The target is Arabidopsis thaliana E3 ubiquitin-protein ligase ORTHRUS 2, YDG domain: VRNQGLLVGESWEDRLECRQWGAHFPHVAGIAGQSTYGAQSVALSGGYKDDEDHGEWFLYTGSGGRDLSGNKRTNKEQSFDQKFEKSNAALKLSCKLGYPVRVVRSHKEKRSAYAPEEGVRYDGVYRIEKCWRKVGVQGSFKVCRYLFVR

The starting binder is a nanobody, numbered sequentially like the target: QVQLVESGGGLVQAGGSLRLSCAASGFTVSDYFMGWYRQAPGKQRELVAAISSHGIPFYGDSVKGRFTISRGNAKNTVYLQMNSLSVEDTAVYYCARLNFDSDGDSLVDLVDYWGQGTQVTVSS

Predicted complex (target, then binder):
């Protein structure tokens, strides 16, 4: 899939349609990338309480650290530390190398004043200025944290 | 020994401007994220602006478009240009060095060294 003629502010009903236009490839995952090549895109979709969205910059939380066993599709409680592995390592590599990362925002990010009212919107390219691990807002487990700046 | 010394605070009328300076010693400002924070009476300290080690600025929501953080590497100094001031900007302003290895929950907890603060008072 190619990024052909994407315009900042283009919108789609969901991430599946967004994937079809090449803005963000994973259907479910918030991070598109591989640990050997870096991250190409992220979606802000309300998955982690630790996220803080300020528009031109945001604090993004990596993936993992949640026990998804059992009957719940989404578990918002951290059960173990996130580590710089897989998608989180891809973000760390893009941070280290200064790679641009495409950002989409989903209406599902309820805590953000910058989320679209419906669907998902492509909000352009950011860079990751810093990555680190810290104790998350829930207080017991570390999360991988990323400062994105336009 | 790390020191951060703020200057440039004072009394200004609403709509006016001030420029704060933070002279640093004991380290090189361009090796670190540096920030300006403020604390109004009865409120918690909050991030006003920060500048990354690469020179990339970012701002708190209430000051976007009015304030500009910069640094003068030759003078080892960080600046905050504050325009279009209003009474809500009245606070003690602190220069800070950020340390991302800390285990804090907030952006304030990322600070490992604070300046002594400089008072900014905006009169209507």

All structures and effects on binding are computed by a model rather than measured.

## Mutant 1

F33→E/F58→W/F100→Y is predicted to weaken binding greatly relative to the start. The original phenylalanines, one in each CDR loop, cover the target's strands: F33 lies against target E129, K130 and L147, F58 against W57 and L147, and F100 against K130 and W132. The mutant has no reliable pose. Glutamate may be repelled by target E129, but no mutation is isolated.

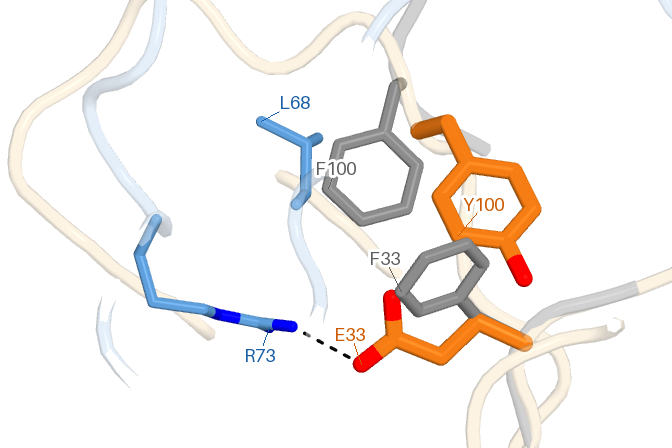
F33→E/F100→Y near target L68 and R73, with the old binder overlaid on the new pose, old side chains gray, new ones orange and target residues blue. Dashes in these pictures mark polar contacts in a single prediction; a bond that most other predictions lack is treated as absent in the text.

## Mutant 2

H54→R/I56→R, in CDR2, outperforms the start in silico and becomes the current lead. Binder H54 hydrogen-bonds to target E129, whereas R54 reaches the backbone of target C95, K96 and I128. Binder I56 only packs against target E129 and V149; R56 forms a salt bridge with E129 and bonds to target R150's backbone. Arginine's long, hydrogen-donating side chain probably suits these oxygens, despite target R127's positive charge nearby.

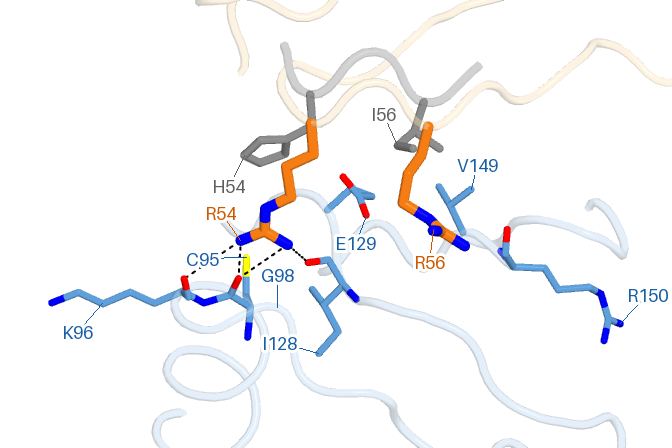
H54→R/I56→R with target C95, K96, I128, E129 and R150.

## Mutant 3

F33→L/R56→I/F58→Y/D105→G is expected to hurt badly. It removes the side chains that form salt bridges from binder R56 to target E129 and binder D105 to target K134, while altering two packing rings. The model cannot place this mutant with confidence, so the blame cannot be divided.

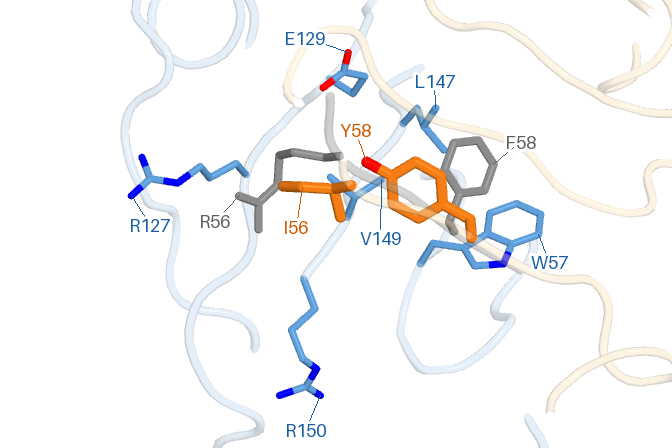
F58→Y/R56→I with target W57, R127, E129, L147 and V149.

## Mutant 4

F100→Y/D105→I, in CDR3, underperforms the current lead by a wide margin in silico. Binder Y100 still meets target K130 but loses W132. Binder I105 trades the salt bridge with target K134 for packing against K134 and V137 and a backbone bond to R145. Either loss could matter, and new contacts elsewhere apparently do not compensate.

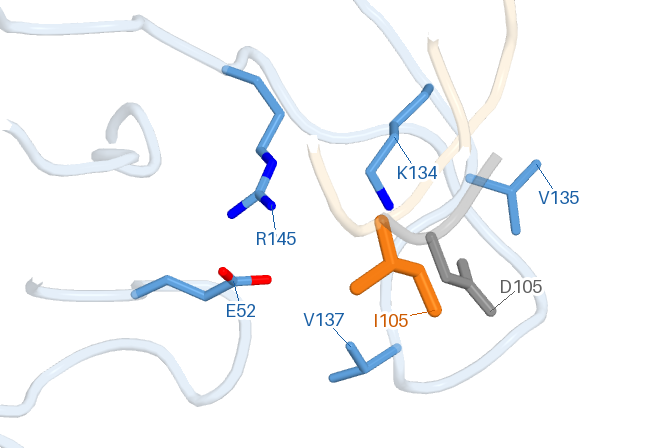
D105→I with target K134, V137 and R145.

## Mutant 5

With F33→S/R54→M/F100→E/D103→W, binding is predicted to weaken sharply. Serine and glutamate lack the rings that cover target K130, W132 and L147, and methionine cannot make arginine's side-chain hydrogen bonds. Binder D103 only grazes target K134 and V135; without a trustworthy pose, its replacement's role is unknown.

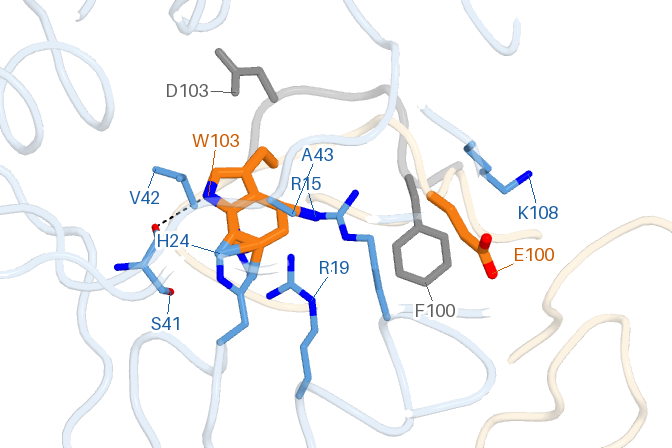
D103→W/F100→E near target R15, R19, H24 and K108, with the old binder overlaid on the new pose.

## Mutant 6

F33→Y/S52→Y/G104→Q is expected to hurt severely. In the current lead, small binder S52 hydrogen-bonds to target E129, and binder G104 bonds through its backbone to target K134. Larger residues may crowd these spots or restrict CDR3's shape, although the mutant's placement is too uncertain to tell.

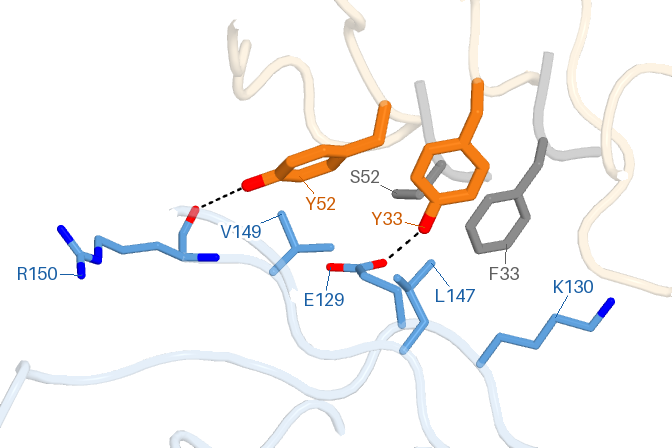
F33→Y/S52→Y with target E129, K130 and L147.

## Mutant 7

R54→W/F58→M/D105→Q underperforms in silico. Binder W54 rests against target E129 without arginine's bonds to the target backbone, and neighboring R56 loses its bond to target R150. Binder M58 keeps phenylalanine's partners, while Q105 exchanges a salt bridge for hydrogen bonds to target K134, G136 and R145. The CDR2 losses are a plausible, unproven cause.

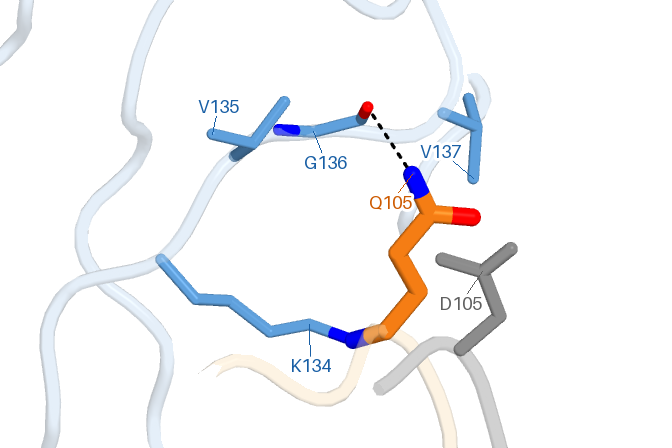
D105→Q with target K134, V135, G136 and V137.

## Mutant 8

S53→D/D105→Q/S106→Y is predicted to strengthen binding slightly, and all three mutations carry forward. In CDR3, Q105 gives up the salt bridge to target K134 but lies against V137 and bonds through its backbone to R145. Binder Y106 reaches target E52, where serine had no lasting contact. Position 53 stays unengaged, so the longer CDR3 side chains may explain the gain.

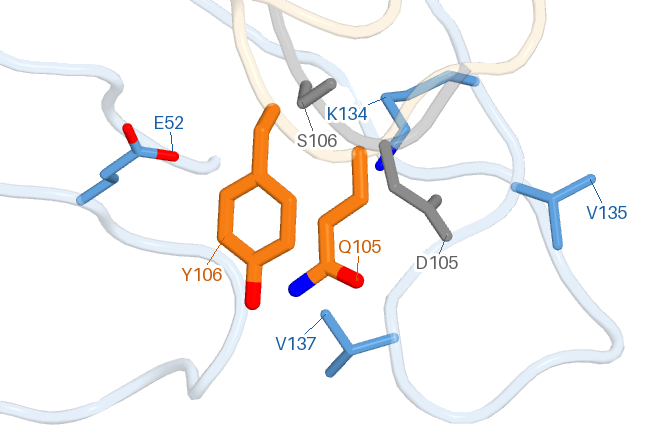
D105→Q/S106→Y with target E52, K134, V135 and V137.

## Mutant 9

D31→S/R56→I/Q105→D/Y106→S is expected to hurt. Binder I56 packs against target E129 and V149 but lacks arginine's polar bonds, and S106 scarcely reaches target E52. Binder D105 regains its salt bridge to target K134, apparently too little compensation. Position 31, in CDR1, has no stable contact either way.

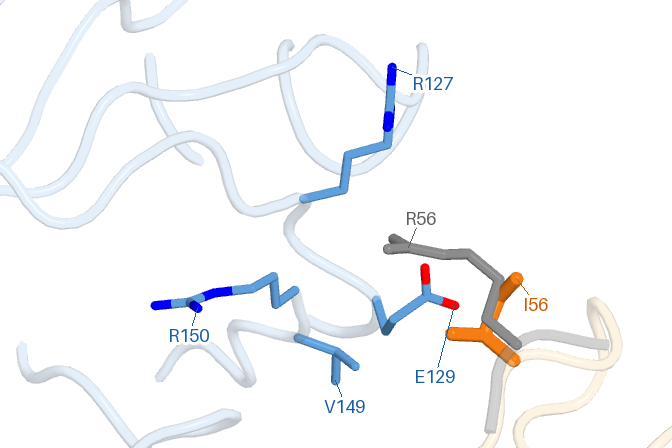
R56→I with target R127, E129, V149 and R150.

## Mutant 10

F33→Y/R56→N/Y59→D/F100→L underperforms heavily in silico, with no dependable pose. Short, neutral asparagine cannot replace binder R56's salt bridge to target E129. The other mutations alter residues contacting target W57, K130, W132 and L147, so several causes are possible.

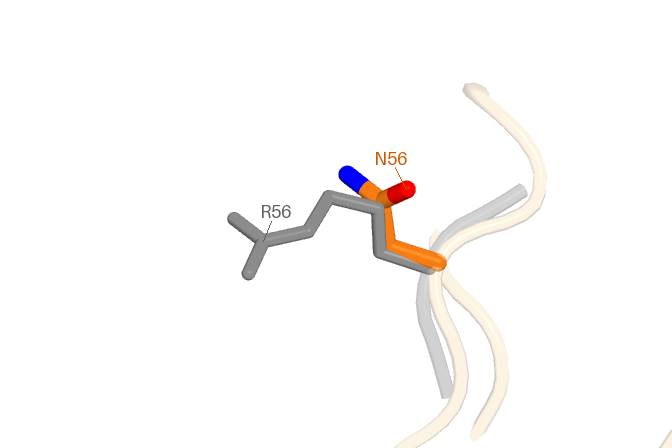
R56→N, with the old binder overlaid on the new pose.

## Mutant 11

D31→T/D103→A is predicted to leave binding about the same, so the current lead stays. Binder position 31 still has no steady partner, and A103 brushes target K134 as lightly as aspartate does. Neither charge seems important, and new backbone bonds elsewhere in CDR3 bring no evident benefit.

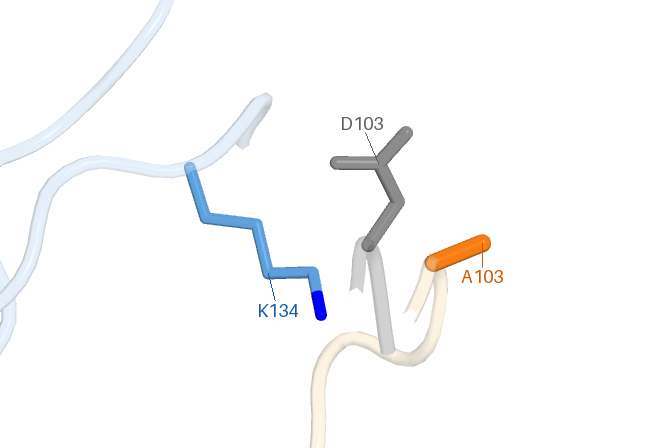
D103→A with target K134.

## Mutant 12

For R56→K/Y59→V, binding is predicted to weaken. Binder V59 keeps the backbone bond to target W57. Binder K56 retains the positive charge but loses the salt bridge to target E129 and the bond to V149's backbone. Arginine's branched tip probably bridges these partners better, though losing the tyrosine may also contribute.

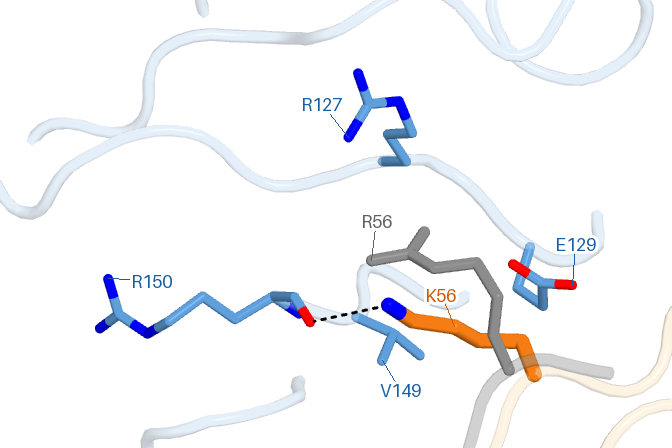
R56→K with target R127, E129, V149 and R150.

## Mutant 13

R56→V/D103→Y/Q105→Y underperforms the current lead in silico. CDR3 gains contacts: Y103 meets target V135, and Y105 spreads beyond glutamine's partners to target D50, G136 and V143. Binder V56, however, gives up arginine's salt bridge and hydrogen bonds. That loss may outweigh the added packing, leaving the tyrosines' own value unresolved.

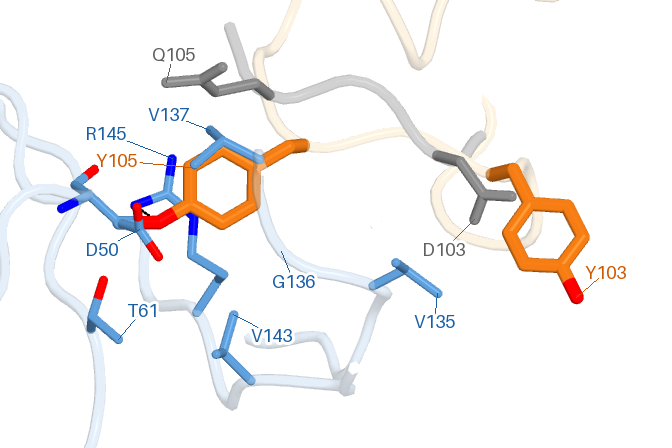
Q105→Y/D103→Y with target D50, V135, V137, V143 and R145.

## Mutant 14

G55→D/F58→L/D103→A/V108→N is expected to help, and the mutant becomes the current lead. Binder L58 fills phenylalanine's hydrophobic site on target W57, L147 and V149; the other mutated positions make little or no contact. Elsewhere, binder R54 gains a salt bridge to target E129, and the backbones of binder F100 and S102 bond to target K134. The loops may settle better, but the mutations' own contacts do not explain the gain.

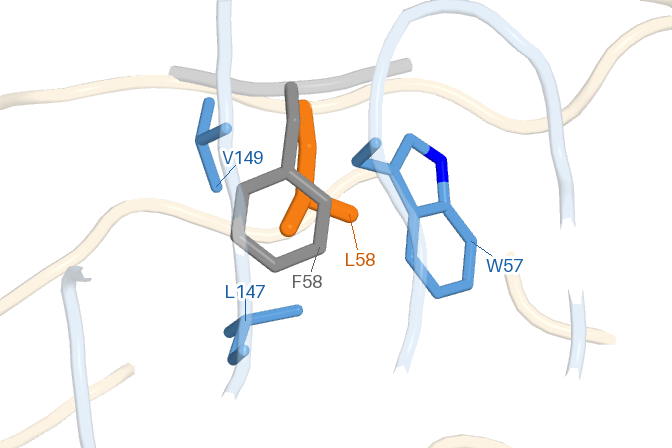
F58→L with target W57, L147 and V149.

## Mutant 15

L58→Y/G104→D/Q105→G/Y106→S is predicted to weaken binding greatly, and no credible pose emerges. Tyrosine brings bulk and a hydroxyl to leucine's nonpolar site. CDR3 loses flexible G104, Q105's side-chain bond to target R145, and Y106's packing against target E52, L59 and V137. Any of these could contribute.

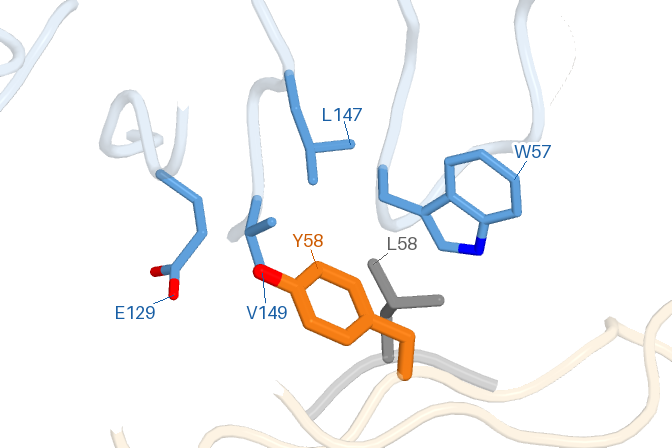
L58→Y with target W57, E129, L147 and V149.

## What the predictions favor

Mutant 14 is the best overall and far outperforms the start in silico. It carries S53→D/H54→R/G55→D/I56→R/F58→L/D103→A/D105→Q/S106→Y/V108→N.

Its sequence is: QVQLVESGGGLVQAGGSLRLSCAASGFTVSDYFMGWYRQAPGKQRELVAAISDRDRPLYGDSVKGRFTISRGNAKNTVYLQMNSLSVEDTAVYYCARLNFDSAGQYLNDLVDYWGQGTQVTVSS

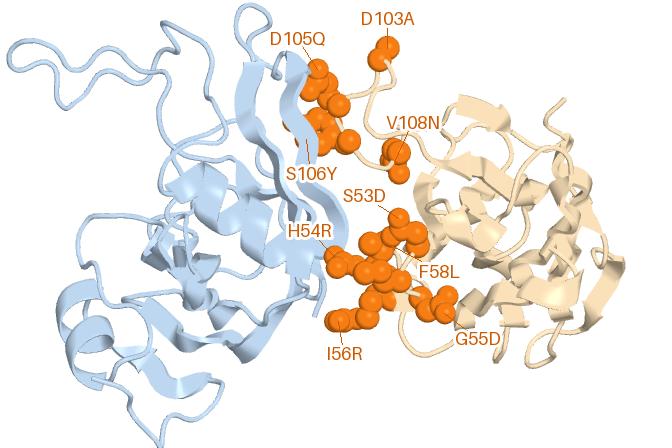
The final complex, with the target pale blue, the binder pale orange and side chains that differ from the start as orange spheres.

The predictions favor arginines at binder positions 54 and 56, supported by small S52, to engage target E129 and nearby backbone. Across the target's strands they favor nonpolar cover: binder F33 and F100 over target K130, W132 and L147, and leucine or phenylalanine at 58 against target W57, L147 and V149. In CDR3 they favor backbone bonds to target K134 and, more modestly, polar Q105 and aromatic Y106 reaching target R145 and E52 respectively. Binder positions 31 and 103 appear to tolerate small neutral residues.

The changes to avoid are replacing binder F33, F100 or either arginine, enlarging S52 or G104, and putting tyrosine or tryptophan at 58. Every mutant with such a change underperforms in silico, but each also carries other mutations, so these preferences remain inferences.